Designing a minibinder against Rhodococcus RsbW

The target is the serine/threonine-protein kinase RsbW from Rhodococcus, or possibly one domain of it. The starting design is a 69-residue minibinder with two helices, and it has no dependable placement on the target. All structures and outcomes here are computational predictions, untested by experiment.

Target sequence: MVLRCSSFRVIVTARAAKGAERAALGIHRSAERMAETGVNKVSARPQSTTELRVEAARDQLPIIRAVARTLAHRRGFLLTEIADITRAVDEVGAALIDAATLGSPLRCSFEVSGSAFLLTTAVTSHRGLPRYPGARWRSLEALTDRVLTTDLLGESSGEREVVVAFIKQRRGRR

Starting design: DDKEYLKEAKKELEAQLEEILKEAKEIAEEADSDDDNSKRTVLIWIALWGFYTFIQRLLRRVERRLKRQ

Folding the sequences together gives this model.
């Protein structure tokens, strides 16, 4: 039996440097109820979570952008921040569309909590995300405050679930 | 078989959720030592929450398919 560990990747400056030597197999971590309690307090607030499912195709990106722009605008993001968010939608959308198996939907979850805009996206893929970050990931990192990616076993043998999330912070002063 | 594959997928998803919770706990424990780190910690924690929720949905779908076997 071959054990396959899906690594959890977090693109953060300080922690990425510290974990570089141990990243090859992925480092599995878990947290106790204390982190769940804190996460539940944040997520339990009456927040709007918007879910969107579209075809994994480039002609669907304007729909995702429109939803993202509307949600960010309602929460007081600046026009420059909204522009960064919509460009990030294009970057993540293009990457996932390229990775998606034929017929896979592009699944999106939007959440604005406090001053943070979070988008989580996923597709079904045969190959997963590229091993080496490309210009797309560098662009996404420049537009946003955090990017998370993971590559998991899917519901069917030979398929993977690729999940990418980014967060954009609204600035404290406007 | 689908059933054996789904059991393996469930196990991997559960392991990922545990890893996310452990990382969130470690980040929360580090937050008190630095104001700049506290702001970064909140952002990372929100992003981990989004990941946790998405993976949790996938796990529920796998579990439902296992029940239908």
């Amino acid at each position: 039996m071959v054990l396959r560990c899906s690594s959890f990747r977090v693109i953060v400056t300080a922690r990425a440097a510290k974990g570089a030597e141990r990243a090859a197999l992925g480092i599995h971590r878990s947290a106790e109820r204390m982190a769940e309690t804190g996460v539940n307090k944040v997520s339990a607030r009456p927040q709007s979570t918007t879910e969107l499912r579209v075809e994994a195709a480039r002609d669907q990106l304007p729909i995702i952008r429109a939803v993202a722009r509307t949600l960010a605008h309602r929460r007081g993001f600046l026009l420059t921040e909204i522009a960064d968010i919509t460009r990030a939608v294009d970057e993540v959308g293009a990457a996932l569309i390229d990775a998606a198996t034929l017929g896979s939907p592009l699944r999106c979850s939007f959440e604005v909590s406090g001053s943070a805009f979070l988008l989580t996206t996923a597709v079904t893929s045969h190959r997963g995300l590229p091993r080496y970050p490309g210009a797309r990931w560098r662009s996404l990192e420049a537009l946003t405050d955090r990017v998370l990616t993971t590559d998991l076993l899917g519901e069917s043998s030979g398929e993977r679930e690729v999940v990418v999330a980014f967060i954009k912070q609204r600035r404290g002063r406007r | 078989d689908d059933k054996e594959y789904l059991k393996e997928a469930k196990k991997e998803l559960e392991a990922q959720l545990e890893e996310i919770l452990k990382e969130a706990k470690e980040i929360a424990e580090e937050a008190d030592s630095d104001d700049d780190n506290s702001k970064r910690t909140v952002l990372i924690w929100i992003a981990l929450w989004g990941f946790y929720t998405f993976i949790q949905r996938l796990l529920r779908r796998v579990e439902r398919r296992l029940k239908r076997q």

The first candidate changes glutamine 16 to aspartate and glutamate 26 to asparagine, both in the binder's first helix. It ranks about the same as the start. Neither design settles into a pose, so there are no contacts to compare, and the starting sequence stays.

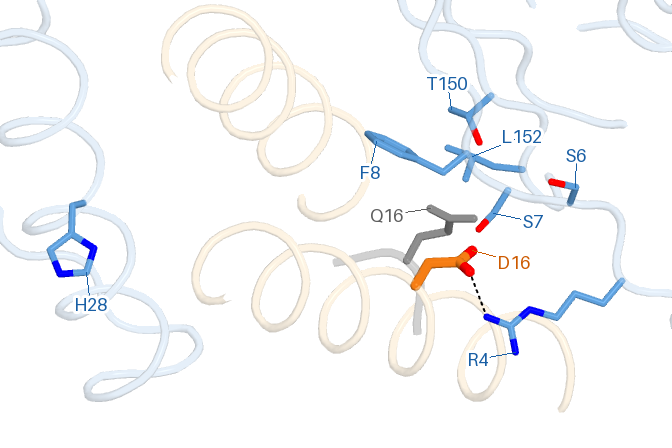
Glutamine 16 to aspartate near the target's Thr150 and Leu152, with the old side chain gray, the new one orange and target residues blue. In every panel, a dashed line is a polar contact in that particular model; the text counts only contacts that most of the models share.

The next candidate changes leucine 13 to asparagine, glutamine 16 to lysine and alanine 28 to isoleucine, again in the first helix. It ranks far better. The binder now has a defined position on one of the target's strands. Asn13 lies against the target's Leu152 and Leu153 and hydrogen bonds to the Leu153 backbone, which a leucine side chain cannot do. Lys16 also rests on Leu152, while Ile28 makes no consistent contact. The hydrogen bond may help fix the helix in place, but no mutation is tested alone. All three carry forward in the best design so far.

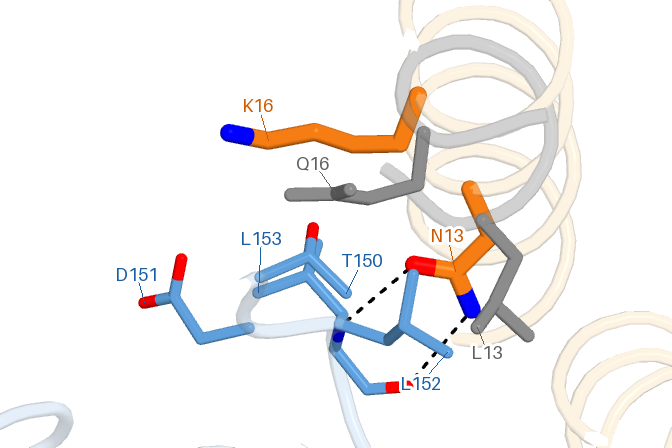
Leucine 13 to asparagine and glutamine 16 to lysine beside target residues Thr150 to Leu153, with the old binder overlaid on the new pose.

Tyrosine 5 to threonine, aspartate 32 to asparagine and serine 33 to methionine together rank far worse. The binder no longer docks reliably. In the first helix, Tyr5 had lain along the target's loop at Gly154, Ser156 and Ser157, hydrogen bonding to its backbone, while positions 32 and 33 had no lasting contacts. Threonine's short reach is a plausible cause.

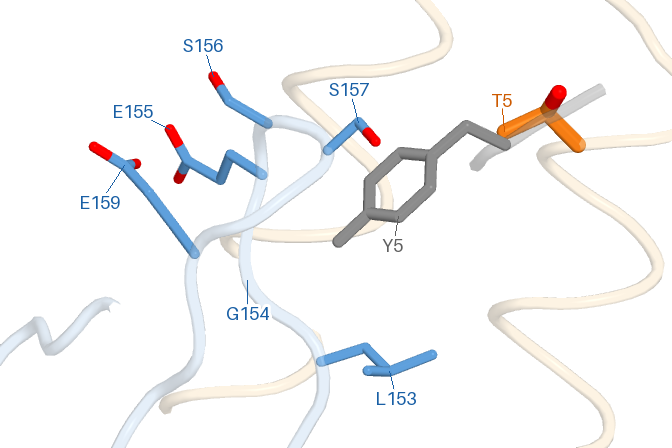
Tyrosine 5 to threonine, overlaid on the earlier pose near the target's Gly154, Ser156 and Ser157.

Leucine 43 to alanine, in the second helix, is predicted to strengthen binding. The leucine only grazed the target's Ala116 and Gln169, and the alanine brushes these along with Ser113 and Ser115. The binder shifts, so that its Arg40 gains a hydrogen bond to the backbone of the target's Arg170, although its Phe51 leaves the target's Val163. A smaller side chain may let this end of the helix sit more comfortably. Ala43 is kept.

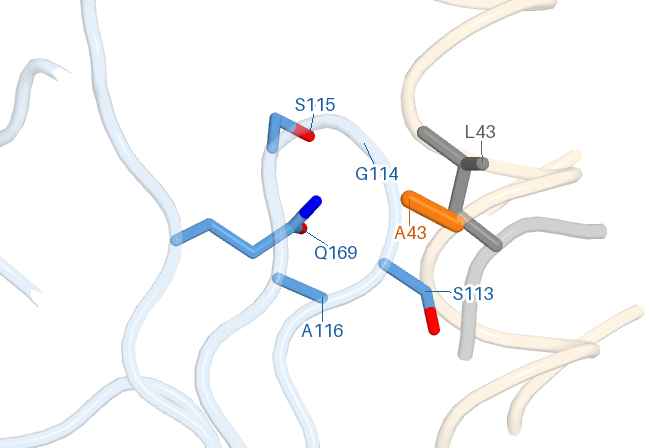
Leucine 43 to alanine beside the target's Ser113, Ser115, Ala116 and Gln169.

Arginine 65 to lysine, late in the second helix, is predicted to be harmless. The arginine formed a salt bridge with the target's Glu155. In a shifted pose, the lysine lies against that residue and hydrogen bonds to its backbone, apparently an even trade. Arg65 stays.

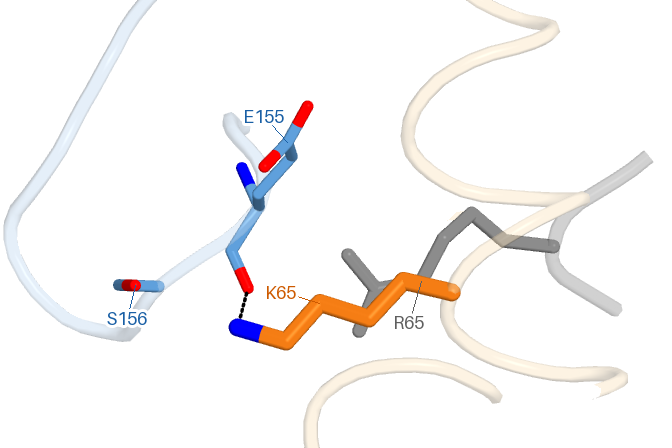
Arginine 65 to lysine beside the target's Glu155 and Ser156.

A candidate combining aspartate 32 to asparagine, phenylalanine 51 to glutamate and arginine 61 to tryptophan ranks far worse. No reliable pose remains. Asp32 had only skimmed the target, but in the second helix Phe51 covered the target's Thr120, Leu148 and Ala165, and Arg61 paired with its Glu155. Putting a charge on a largely nonpolar patch and removing a salt bridge could each be costly.

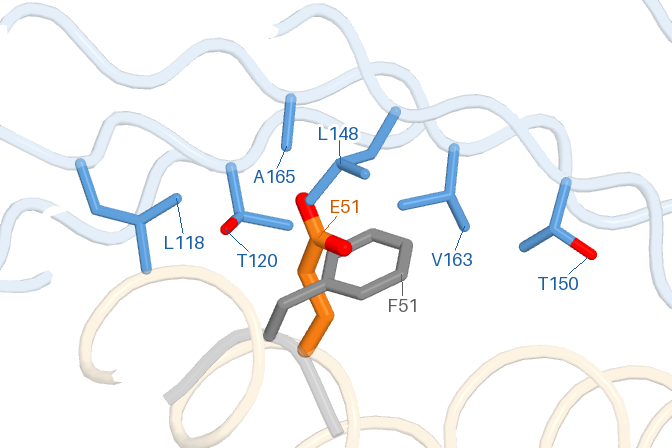
Phenylalanine 51 to glutamate, overlaid on the earlier pose near the target's Thr120, Leu148 and Ala165.

With isoleucine 44 to alanine, the binder is predicted to bind more weakly. This second-helix isoleucine rested on the target's Gln169, whereas alanine only just reaches Gln169 and Ile167. The pose moves and the binder's Leu48 picks up Ile167, but that seems not to repay the lost packing. Unlike its neighbor at 43, position 44 appears to need its bulk.

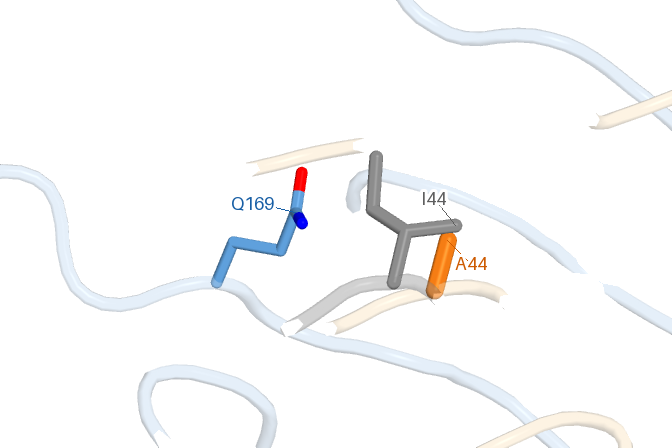
Isoleucine 44 to alanine beside the target's Gln169.

Serine 38 to threonine with arginine 61 to methionine ranks worse. Position 38 has no regular contact in either form. As the pose shifts, Met61 lies against the target's Glu155 and Glu161 but cannot form a salt bridge. Losing that bridge probably outweighs any relief from removing a positive charge near the target's Arg107.

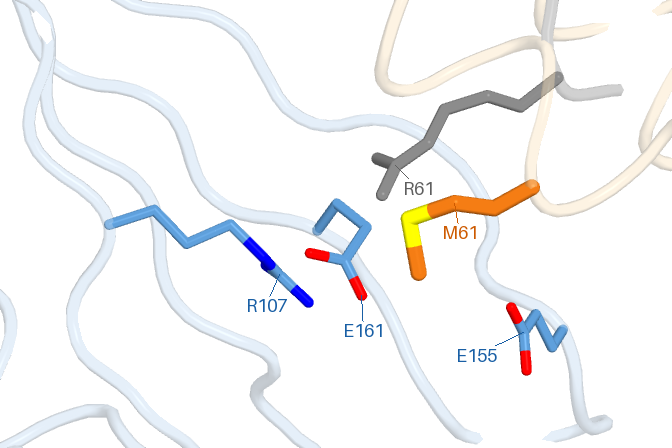
Arginine 61 to methionine among the target's Arg107, Glu155 and Glu161.

Phenylalanine 51 to proline with arginine 61 to asparagine is predicted to weaken binding greatly. Pro51 still meets the target's Thr120, Leu148 and Ala165, but proline offers less surface and tends to bend a helix. Asn61 replaces the salt bridge to the target's Glu155 with a hydrogen bond. The binder moves, and its Leu6, Asn13 and Arg40 lose packing against the target's Glu155, Leu153 and Gln169, respectively.

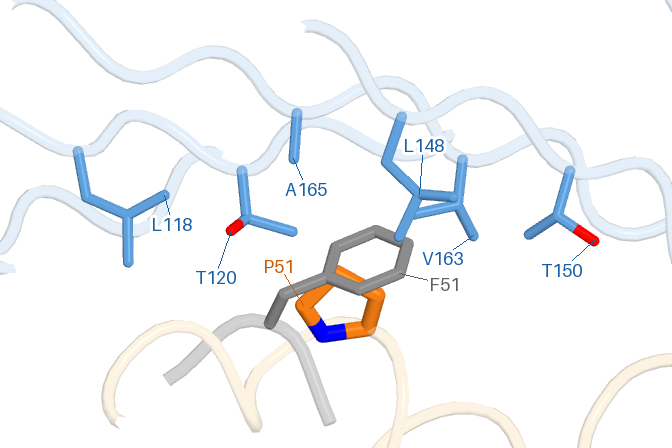
Phenylalanine 51 to proline over the target's Thr120, Leu148 and Ala165.

The next candidate carries leucine 21 to phenylalanine, phenylalanine 51 to alanine and phenylalanine 54 to leucine, and ranks far worse. Its placement becomes uncertain. Leu21 had no persistent contact, while Phe54, a helical turn from Phe51, covered the target's Ser109, Thr120, Ala122 and Val163. Shrinking both rings likely takes too much from the middle of the interface.

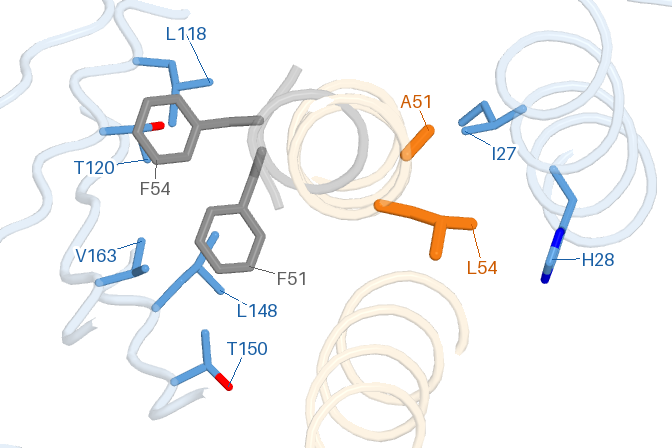
Phenylalanine 51 to alanine and phenylalanine 54 to leucine, overlaid on the earlier pose near the target's Thr120, Leu148 and Val163.

Leucine 6 to tyrosine, lysine 16 to glutamate and isoleucine 27 to leucine, all in the first helix, are together predicted to be very harmful. Tyr6 loses the leucine's contact with the target's Glu155. Glu16 keeps the target's Leu152 and adds a hydrogen bond to Thr150, though its negative charge may sit poorly near Asp151. Leu27 meets the target's Arg146 as before. In the altered pose, the binder's Leu66 reaches Glu155 but Arg61 loses its salt bridge there, which may contribute to the decline.

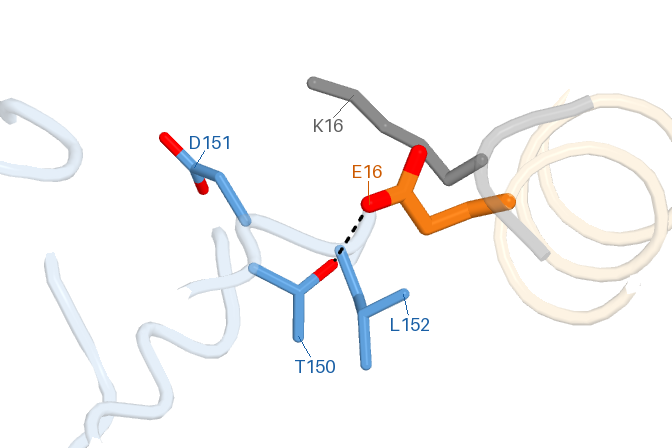
Lysine 16 to glutamate beside the target's Thr150, Asp151 and Leu152.

Glutamate 12 to tyrosine with glutamate 23 to glutamine, both in the first helix, is predicted to bind more tightly. Like the glutamate, Tyr12 rests on the target's Leu153, and it adds a hydrogen bond to Arg160. Position 23, previously without a stable contact, now lightly touches the target's Val147 and Leu148. The binder shifts and its Asn13 stops packing against Leu153. A ring with a polar tip seems well suited to a leucine beside an arginine, though either mutation could supply the gain. Both join the best design so far.

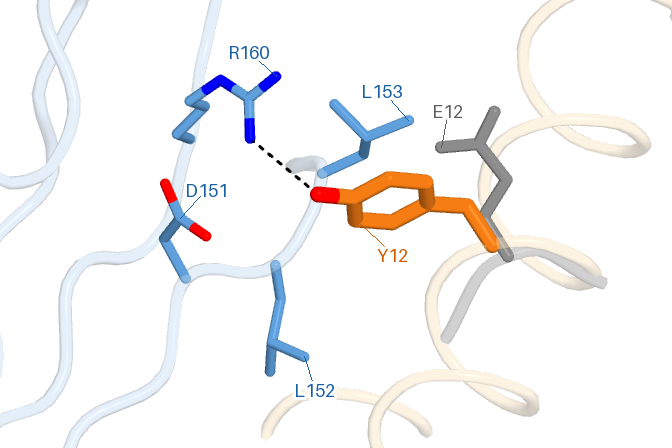
Glutamate 12 to tyrosine beside the target's Leu153 and Arg160.

Isoleucine 28 to arginine, lysine 39 to aspartate and arginine 65 to lysine rank worse as a set. Positions 28 and 39 make no sustained contact before or after, and Lys65 again swaps the salt bridge with the target's Glu155 for a backbone hydrogen bond. The binder's Ile20, Ile27 and Val62 slip off the target's Thr150, Arg146 and Glu155. Lys65 alone was neutral earlier, so the other mutations may be responsible, but their contacts do not show how.

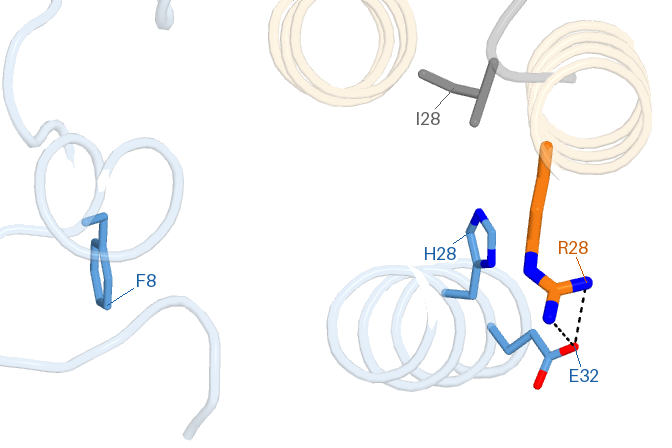
Isoleucine 28 to arginine near the target's Phe8, His28 and Glu32.

On its own, phenylalanine 54 to lysine is predicted to weaken binding. The lysine keeps the target's Ser109 and Thr120 and gains a salt bridge with Glu111, but gives up Ala122 and Val163. The binder's Val62 also leaves the target's Glu155 as the pose changes. Broad nonpolar coverage appears to be worth more here than a new charge pair.

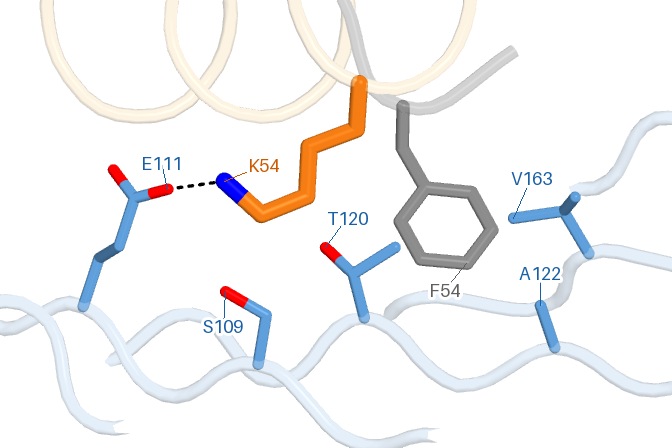
Phenylalanine 54 to lysine among the target's Ser109, Glu111, Thr120, Ala122 and Val163.

Leucine 6 to tyrosine, valine 42 to asparagine and leucine 58 to asparagine rank far worse. This time Tyr6 stays on the target's Glu155 and hydrogen bonds to its backbone, while position 42 remains uninvolved. In the second helix, Asn58 keeps the target's Leu152 and hydrogen bonds to the Leu153 backbone. The shifted binder gains contacts elsewhere, including Trp45 with the target's Met34, but loses Ile20's packing on the target's Thr150, Glu30's salt bridge to Arg146 and Arg40's bond to Arg170. A polar residue at 58 may disturb the nonpolar cluster around Leu152, although its effect is not isolated.

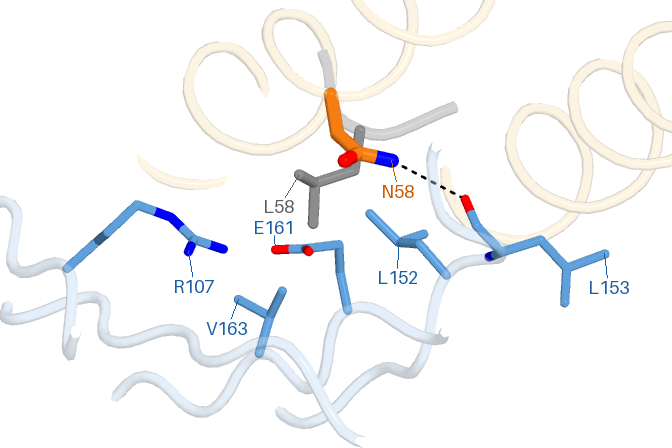
Leucine 58 to asparagine near the target's Leu152, Leu153 and Val163.

The best design overall carries Tyr12, Asn13, Lys16, Gln23, Ile28 and Ala43. It ranks far better than the start, and its interface is predicted with confidence.

Final design: DDKEYLKEAKKYNEAKLEEILKQAKEIIEEADSDDDNSKRTVAIWIALWGFYTFIQRLLRRVERRLKRQ

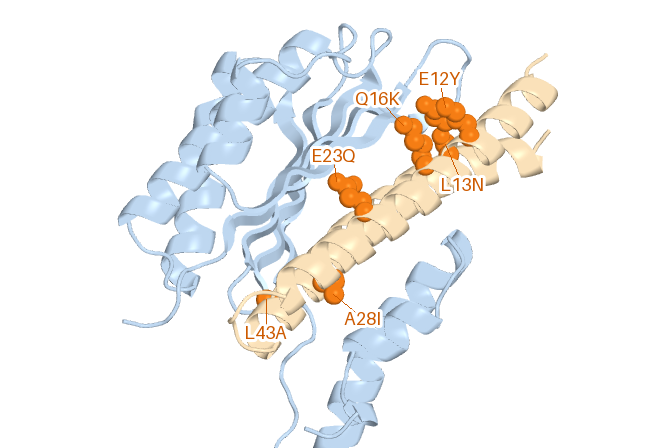
The final complex, with the target pale blue, the binder pale orange and side chains that differ from the start as orange spheres.

Against this target, the predictions favor a nonpolar second helix laid across the strands. The binder's Phe51 and Phe54 cover the target's Thr120, Ala122, Leu148, Val163 and Ala165, while its Ile55, Leu58 and Leu59 gather around the target's Leu152. Earlier in that helix, a small residue is preferred at 43 and a larger aliphatic one at 44, against the target's Gln169.

Around this core, the favored side chains combine packing with polar contacts. The binder's Tyr5 and Asn13 hydrogen bond to the target's backbone between Leu153 and Ser156, and its Tyr12 reaches the target's Arg160. The binder's Lys16 pairs with the target's Asp151, Glu30 with Arg146, and Arg61 and Arg65 with Glu155, though lysine is tolerated at 65.

The predictions argue against lysine at 54 and alanine at 44. With less certainty, since these mutations come in groups, they also discourage replacing Tyr5, Phe51, Leu58 or Arg61, or placing tyrosine at 6. An added hydrogen bond or salt bridge is not favored when it comes at the expense of central packing.